Researcher: The target is an MmcQ/YjbR family DNA-binding protein from the Terrabacteria group, possibly just one domain of it. The site sets greasy side chains beside lysine and arginine, so a nanobody has to cover a nonpolar surface while accommodating positive charge. Numbering runs sequentially along each chain, without an antibody scheme.

Target: MSPSDRPSSPAVWARLRAICEALPGTTHKISHGELAWSVGEGRKARQFATTWDHHHDDRNGVLFAAPPGAQEQLVAGTPDHYFRPPYYGVRGWVGMYLDVADVDWDVVELHLGDAHQHTRG

Starting nanobody: EVQLVESGGGLVQPGGSLRLSCAASGGIDSDDVMGWFRQAPGKEREFVAAILWSGGYTAYADSVKGRFTISADNSKNTAYLQMNSLKPEDTAVYYCAKMDSDGHEDWGQGTLVTVSS

A model of the two together, with the target as the first chain:
Amino acid sequence: MSPSDRPSSPAVWARLRAICEALPGTTHKISHGELAWSVGEGRKARQFATTWDHHHDDRNGVLFAAPPGAQEQLVAGTPDHYFRPPYYGVRGWVGMYLDVADVDWDVVELHLGDAHQHTRG
Amino acid sequence: EVQLVESGGGLVQPGGSLRLSCAASGGIDSDDVMGWFRQAPGKEREFVAAILWSGGYTAYADSVKGRFTISADNSKNTAYLQMNSLKPEDTAVYYCAKMDSDGHEDWGQGTLVTVSS
């Protein structure tokens, strides 16, 4: 497989942005080349999602905050779609692949809404 | 902003052990993540290990699982990386990092670990 086989999808990132930025009180920034979304501003901001764009592999996805136990259940149950991110994963965050043909965008929206609500408190 | 100072690097034989320390100069919140990364010459910096400051949750790169252990001592504001069964492939500059809840990262200066006979 060559680098030209890796998905590149501006539409995927635009769709993620539309979902996240519709959530109340959301701000965004670029962090290490990844788009990151937070609840709140300044020193009180708390991150709830960020992109995963060819960071340590040739995969594309989104990382999101999740309640205790969700990471283990999602990754064990559906490993073709979910993964434990190496760094964010210690906070219980979940990675979801978005470079597969059968992405369920209603599920993505549910995850991002839940991450937002969980982070907001 | 927190200053991070690594120590404990050095020259060690294959199969040997080293313990790295990362002392933080400021407060660390319970939901902050402390991590170790490494960069070998000519390679990209790679994740090694992380620990949630409140304790209990850790993560490791596959290449170090079973050999390296991350820990934290809240009373000393210090994270540790115990490195056992060291291999020449572990030779790198090791960096400590702290990530807050907004994803802001503080980085140490690095400490060199050389594994060679």

How do the two meet?

Modeller: The structures are computer-generated, and all binding effects are predicted from them rather than measured. The binder's V33, F37, F47, A50, Y57 and M99 gather around a helical patch containing the target's Y87, Y88, V90 and R91. CDR3 also hydrogen-bonds to the target's K29, H32, Q47 and R91.

Researcher: Does D102→E, in CDR3, weaken or strengthen the binder's grip?

Modeller: It weakens the predicted grip. D102 makes a backbone hydrogen bond to target K29, whereas the glutamate variant has no reliable pose. The charge is the same, so the extra length may be the difficulty. The starting design remains the current lead.

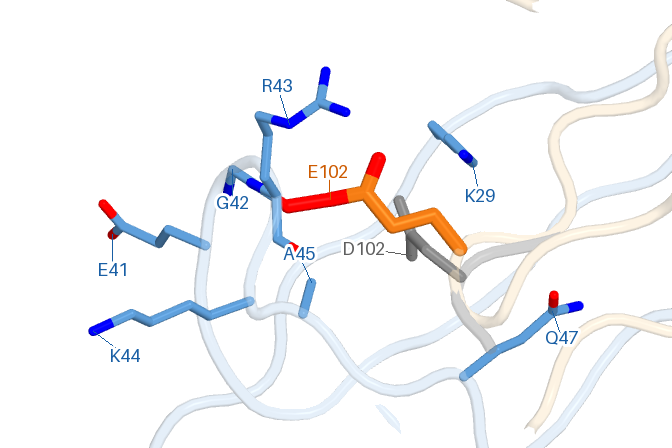
D102→E near target K29 and Q47, with the old side chain gray, the new one orange and target residues blue. Only one of the repeated predictions is pictured each time, with dashes for its possible hydrogen bonds; only those that persist from model to model count as bonds in the text.

Researcher: Should I expect A50→I, in CDR2, to leave binding intact or change it?

Modeller: Expect a change for the worse. The alanine's methyl rests against target Y87 and V90, and with isoleucine the complex becomes uncertain. A branched side chain probably needs more room than this spot offers, so alanine stays.

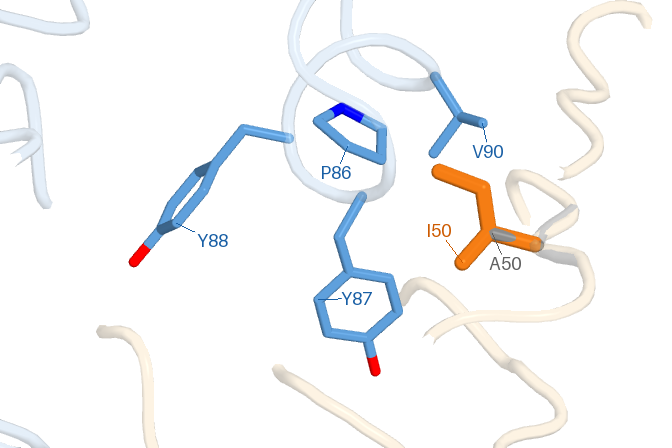
A50→I, laid onto the earlier design's pose, with target Y87 and V90.

Researcher: How does binding shift, if at all, with H104→N in CDR3?

Modeller: Predicted binding shifts upward. The histidine has no consistent partner, while asparagine hydrogen-bonds to target K29. An amide oxygen is a good acceptor for lysine's ammonium group, which plausibly explains the gain. This becomes the current lead.

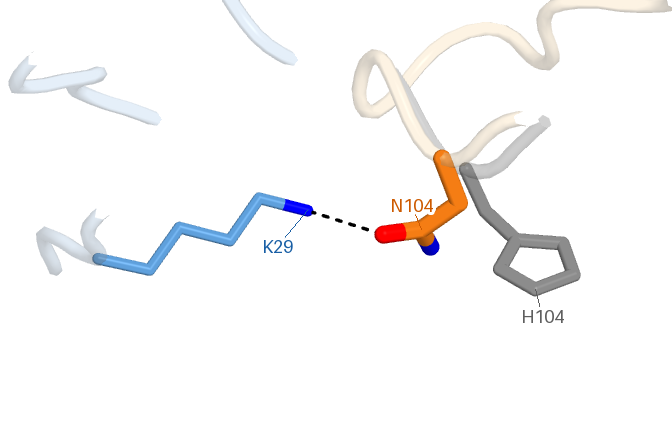
H104→N with target K29.

Researcher: Tell me what D102→N does to affinity.

Modeller: It lowers predicted affinity sharply. In the current lead, D102 forms a salt bridge and a backbone hydrogen bond with target K29, hydrogen-bonds to S38 and lies against A45. The asparagine variant finds no dependable placement. It keeps the shape but loses the charge, suggesting that the salt bridge matters in this version of the loop. Aspartate stays for this round.

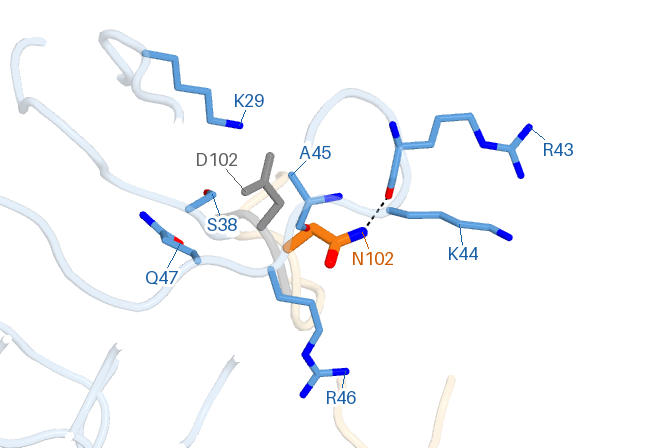
D102→N with target K29, S38 and A45.

Researcher: What happens to binding with Y57→W, in CDR2?

Modeller: It likely falls a long way. Y57 leans on target V90, and the tryptophan variant cannot be placed with confidence. The larger indole may fit poorly against that small valine. We keep tyrosine.

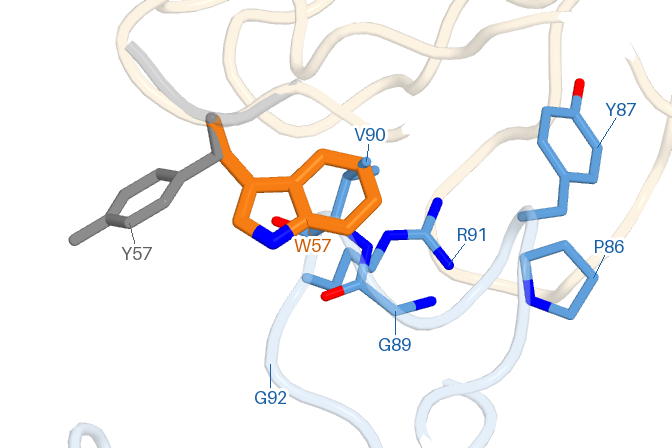
Y57→W, laid onto the earlier design's pose, near target V90.

Researcher: Does G103→E, in CDR3, tighten or loosen the hold?

Modeller: The modelled hold is much looser. G103 only grazes target S31, Q47 and Y88, yet glutamate leaves the binding mode unresolved. There may be no space for a side chain, or the loop may need glycine's backbone freedom. The substitution is dropped.

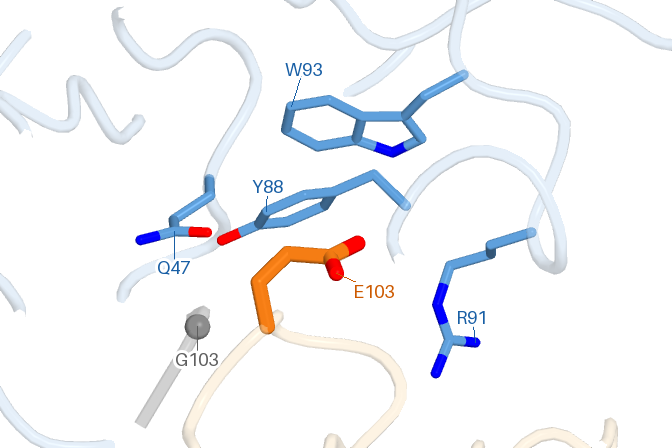
G103→E with target Q47, Y88 and R91.

Researcher: Would S101→Y, also in CDR3, leave binding as it is?

Modeller: The prediction is a change for the better. Serine pairs backbone to backbone with target Q47. Tyrosine keeps that pairing, lies against target A45 and R46, and hydrogen-bonds to the backbone of R43. The gain probably comes from a ring that covers nonpolar atoms and carries a hydroxyl far enough to find a partner. The current lead takes Y101.

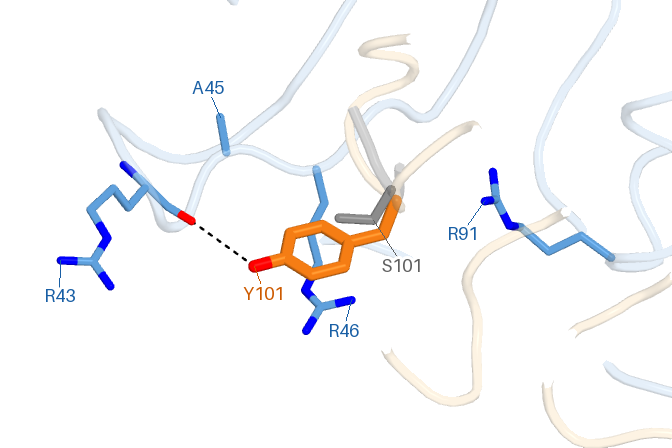
S101→Y with target R43, A45 and R46.

Researcher: Is there any shift with G35→T, in CDR1?

Modeller: Computed binding shifts steeply downward. G35 just brushes target Y87, and threonine yields no trustworthy pose. My inference is that the missing side chain leaves room for the target's ring. Glycine is retained.

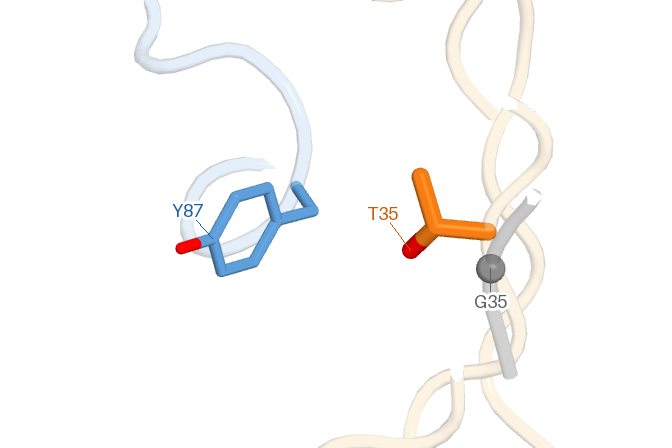
G35→T with target Y87.

Researcher: What does D31→Q, in CDR1, do to affinity?

Modeller: It leaves predicted affinity about the same. Glutamine preserves the backbone hydrogen bond to target R91 but gives up aspartate's salt bridge with R46, and binder L52 loses touch with target V90. That salt bridge seems to add little, perhaps because water competes for the charges. With no gain, the current lead keeps D31.

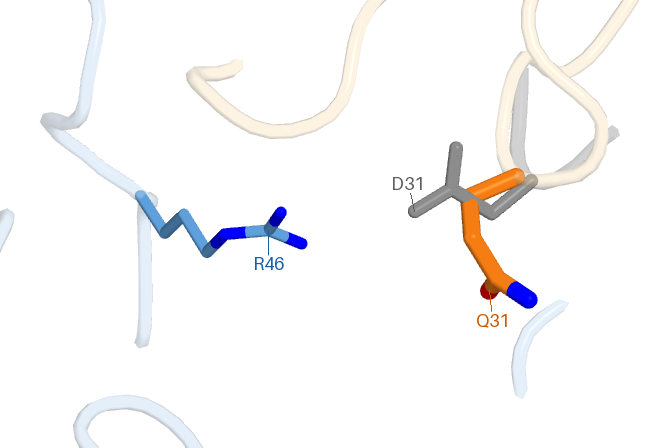
D31→Q with target R46.

Researcher: What happens in the A50→T variant?

Modeller: Binding likely drops a great deal. Alanine touches target Y87 and V90, but threonine reaches only Y87, and the binder's framework F47 loses its own contact with that tyrosine. Even a modest branch appears to disturb the surrounding packing, and a hydroxyl is a poor match for a greasy spot. A50 remains.

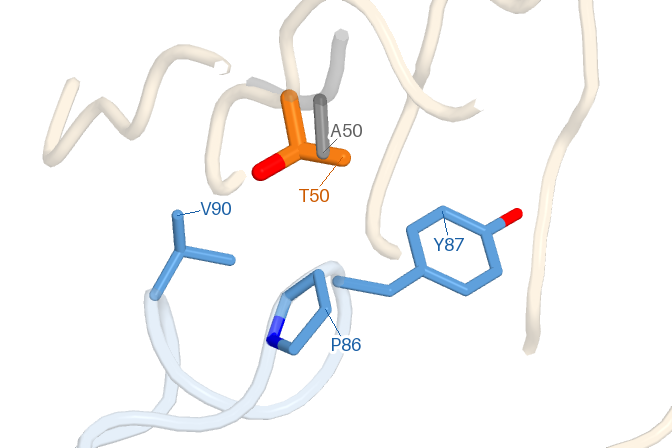
A50→T with target P86, Y87 and V90.

Researcher: Do V33→I in CDR1 and D102→N together weaken or strengthen the grip?

Modeller: They strengthen it in the prediction, and both enter the current lead. At this stage V33 contacts target Y87 and V90, and the longer isoleucine also reaches R91. N102 gives up the salt bridge with target K29 and the contact with R46. It still rests on A45 and hydrogen-bonds to K29, S38 and the backbone of Q47.

The same D102→N fared badly alone, but that was before Y101 arrived. Either I33 or Y101 might make the neutral amide acceptable. No variant isolates V33→I, so the credit belongs to the pair.

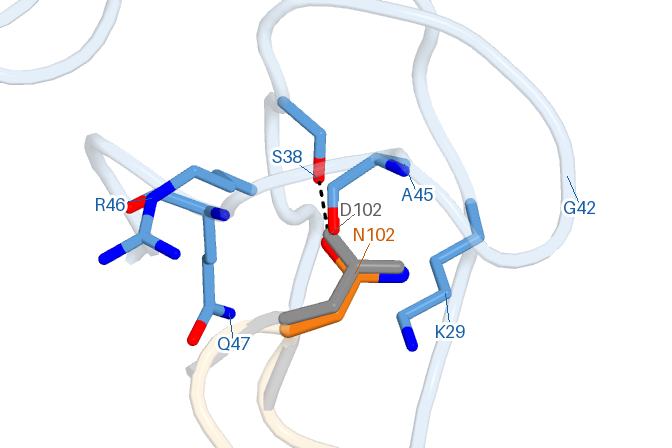
D102→N with target K29, S38, A45 and Q47.

Researcher: Should I expect G103→H to preserve binding or alter it?

Modeller: Expect it to become much worse. Glycine now skims target K29, Q47 and Y88, and histidine gives no settled arrangement. An acid and a ring have each fared badly here, which points toward crowding or backbone strain more than charge. G103 stays.

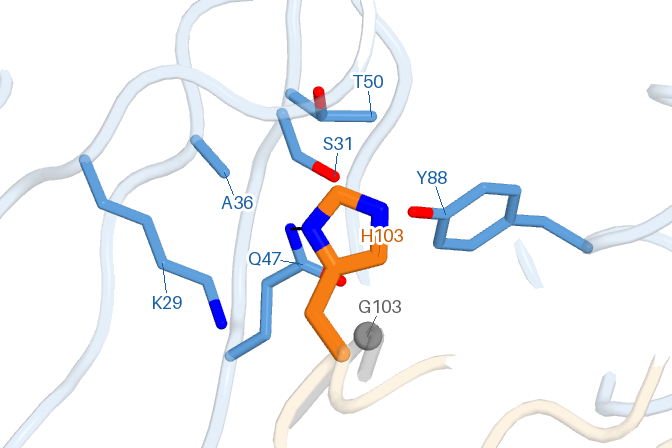
G103→H with target K29, Q47 and Y88.

Researcher: How does binding respond to A50→L combined with N102→V?

Modeller: It shifts far downward in the model, with no credible pose. Leucine could crowd target Y87 and V90, where alanine fits. Valine cannot offer a polar side chain to target S38 or the Q47 backbone, as asparagine can. Either could be responsible, and neither is carried forward.

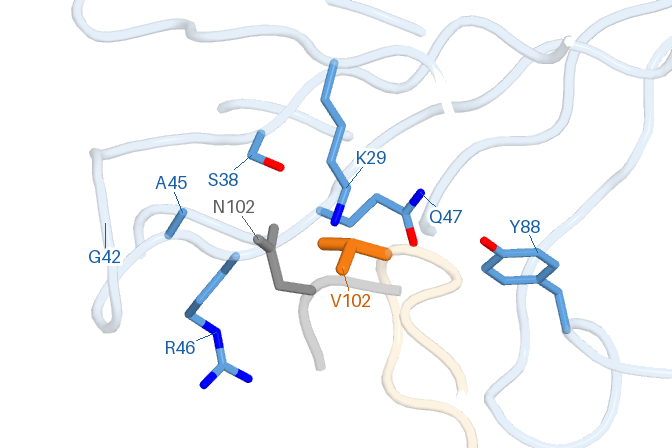
N102→V, laid onto the earlier design's pose, with target K29, S38 and Q47.

Researcher: Tell me what A50→D with L52→Y, both in CDR2, does to affinity.

Modeller: The pair greatly lowers expected affinity. A50 and L52 both touch target V90, with A50 also on Y87, and the variant's position on the target is unclear. Burying a carboxylate there should be costly, and tyrosine may be too bulky, but their effects cannot be separated. The current lead is unchanged.

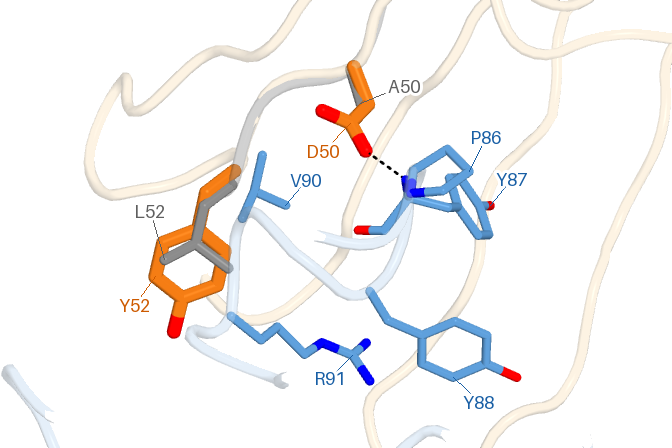
A50→D and L52→Y with target Y87, V90 and R91.

Researcher: What becomes of binding with G56→S, in CDR2?

Modeller: It likely stays put. Neither glycine nor serine makes a lasting contact with the target, so a small side chain here seems to have little to gain or disturb. We continue with glycine.

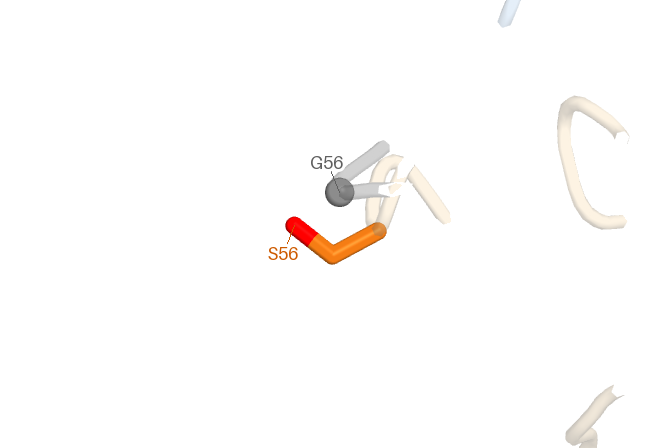
G56→S, with no target residue close enough to be drawn.

Researcher: Is the grip weaker or stronger with D32→Q, in CDR1?

Modeller: The computed grip is weaker. Both residues make only glancing contact with target R91, but binder N102 loses its hydrogen bond to the target's Q47 backbone. Aspartate may help indirectly, through loop shape or attraction to the basic surface. It stays in place.

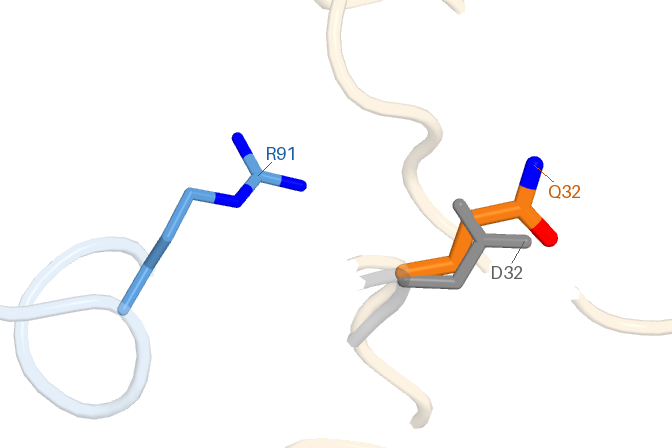
D32→Q with target R91.

Researcher: Would Y101→L leave binding intact or change it?

Modeller: It changes predicted binding for the worse. Leucine keeps the backbone pairing with target Q47 and touches R91, but loses tyrosine's contacts with A45 and R46 and its hydrogen bond to R43. Binder N102 also lets go of the Q47 backbone. Greasiness alone seems a poor substitute for the ring and hydroxyl, so Y101 is kept.

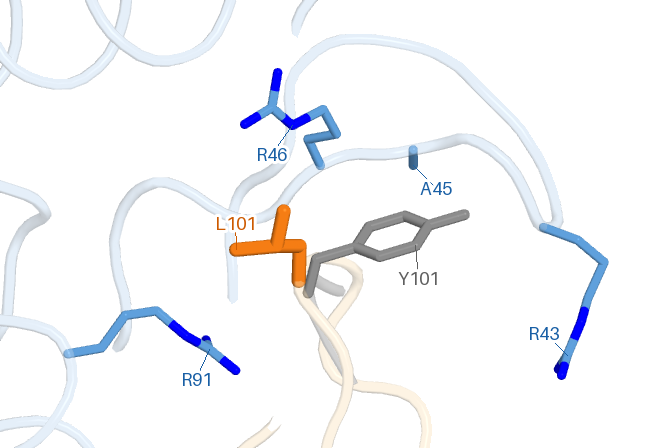
Y101→L with target R43, A45, R46 and R91.

Researcher: Which way, if any, does binding move with D32→I?

Modeller: It moves downward in the prediction. Aspartate's faint contact with target R91 disappears, which hardly explains the decline. Glutamine and isoleucine both remove the negative charge, so an electrostatic role is plausible, though unproven. D32 stays.

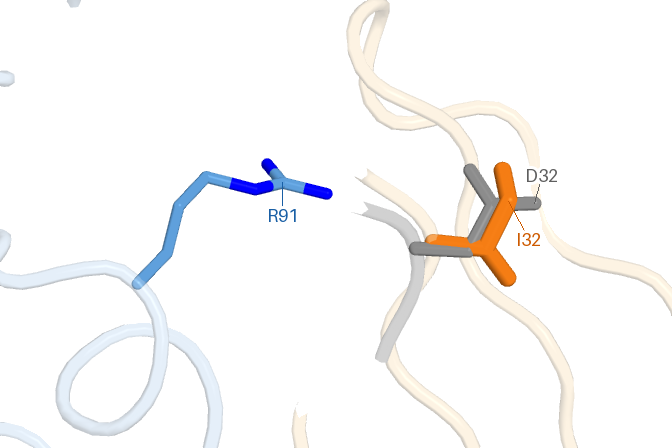
D32→I with target R91.

Researcher: Which design comes out best overall?

Modeller: The one carrying V33→I, S101→Y, D102→N and H104→N. It is predicted to bind far better than the starting nanobody, with moderate confidence in its interface.

Final nanobody: EVQLVESGGGLVQPGGSLRLSCAASGGIDSDDIMGWFRQAPGKEREFVAAILWSGGYTAYADSVKGRFTISADNSKNTAYLQMNSLKPEDTAVYYCAKMDYNGNEDWGQGTLVTVSS

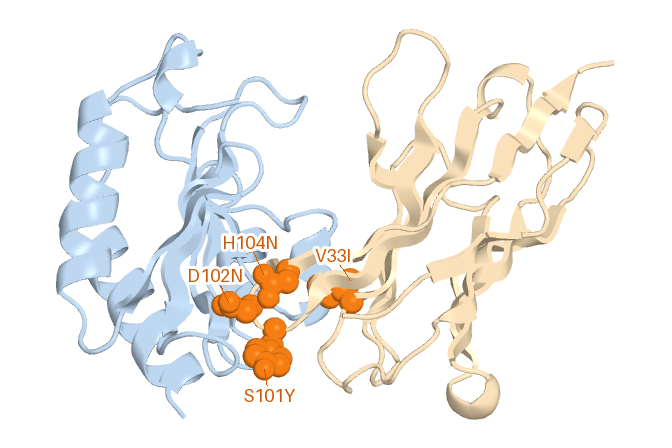
The whole final complex, with the target pale blue, the binder pale orange and side chains that differ from the start shown as orange spheres.

Researcher: So what does this target want from a binder?

Modeller: The predictions favor a snug nonpolar surface around target Y87 and V90, supplied by binder I33, F37, F47, A50, L52, Y57 and M99. Within and beside it, they prefer alanine at 50, glycine at 35 and tyrosine over tryptophan at 57. Backbone hydrogen bonds from binder D31, M99 and D100 hold target R91.

In CDR3, they favor tyrosine at 101 against target A45 and R46, a short polar residue at 102 near S38 and Q47, glycine at 103, and asparagine at 104 for K29. Asparagine at 102 is supported only in the company of I33 and Y101.

Charge helps selectively in these models: the binder's aspartate at 32 is worth keeping, while the one at 31 can give way to glutamine. The main thing to avoid is added bulk at binder positions 35, 50 and 103, where even a residue that makes little contact may be leaving room that the target needs.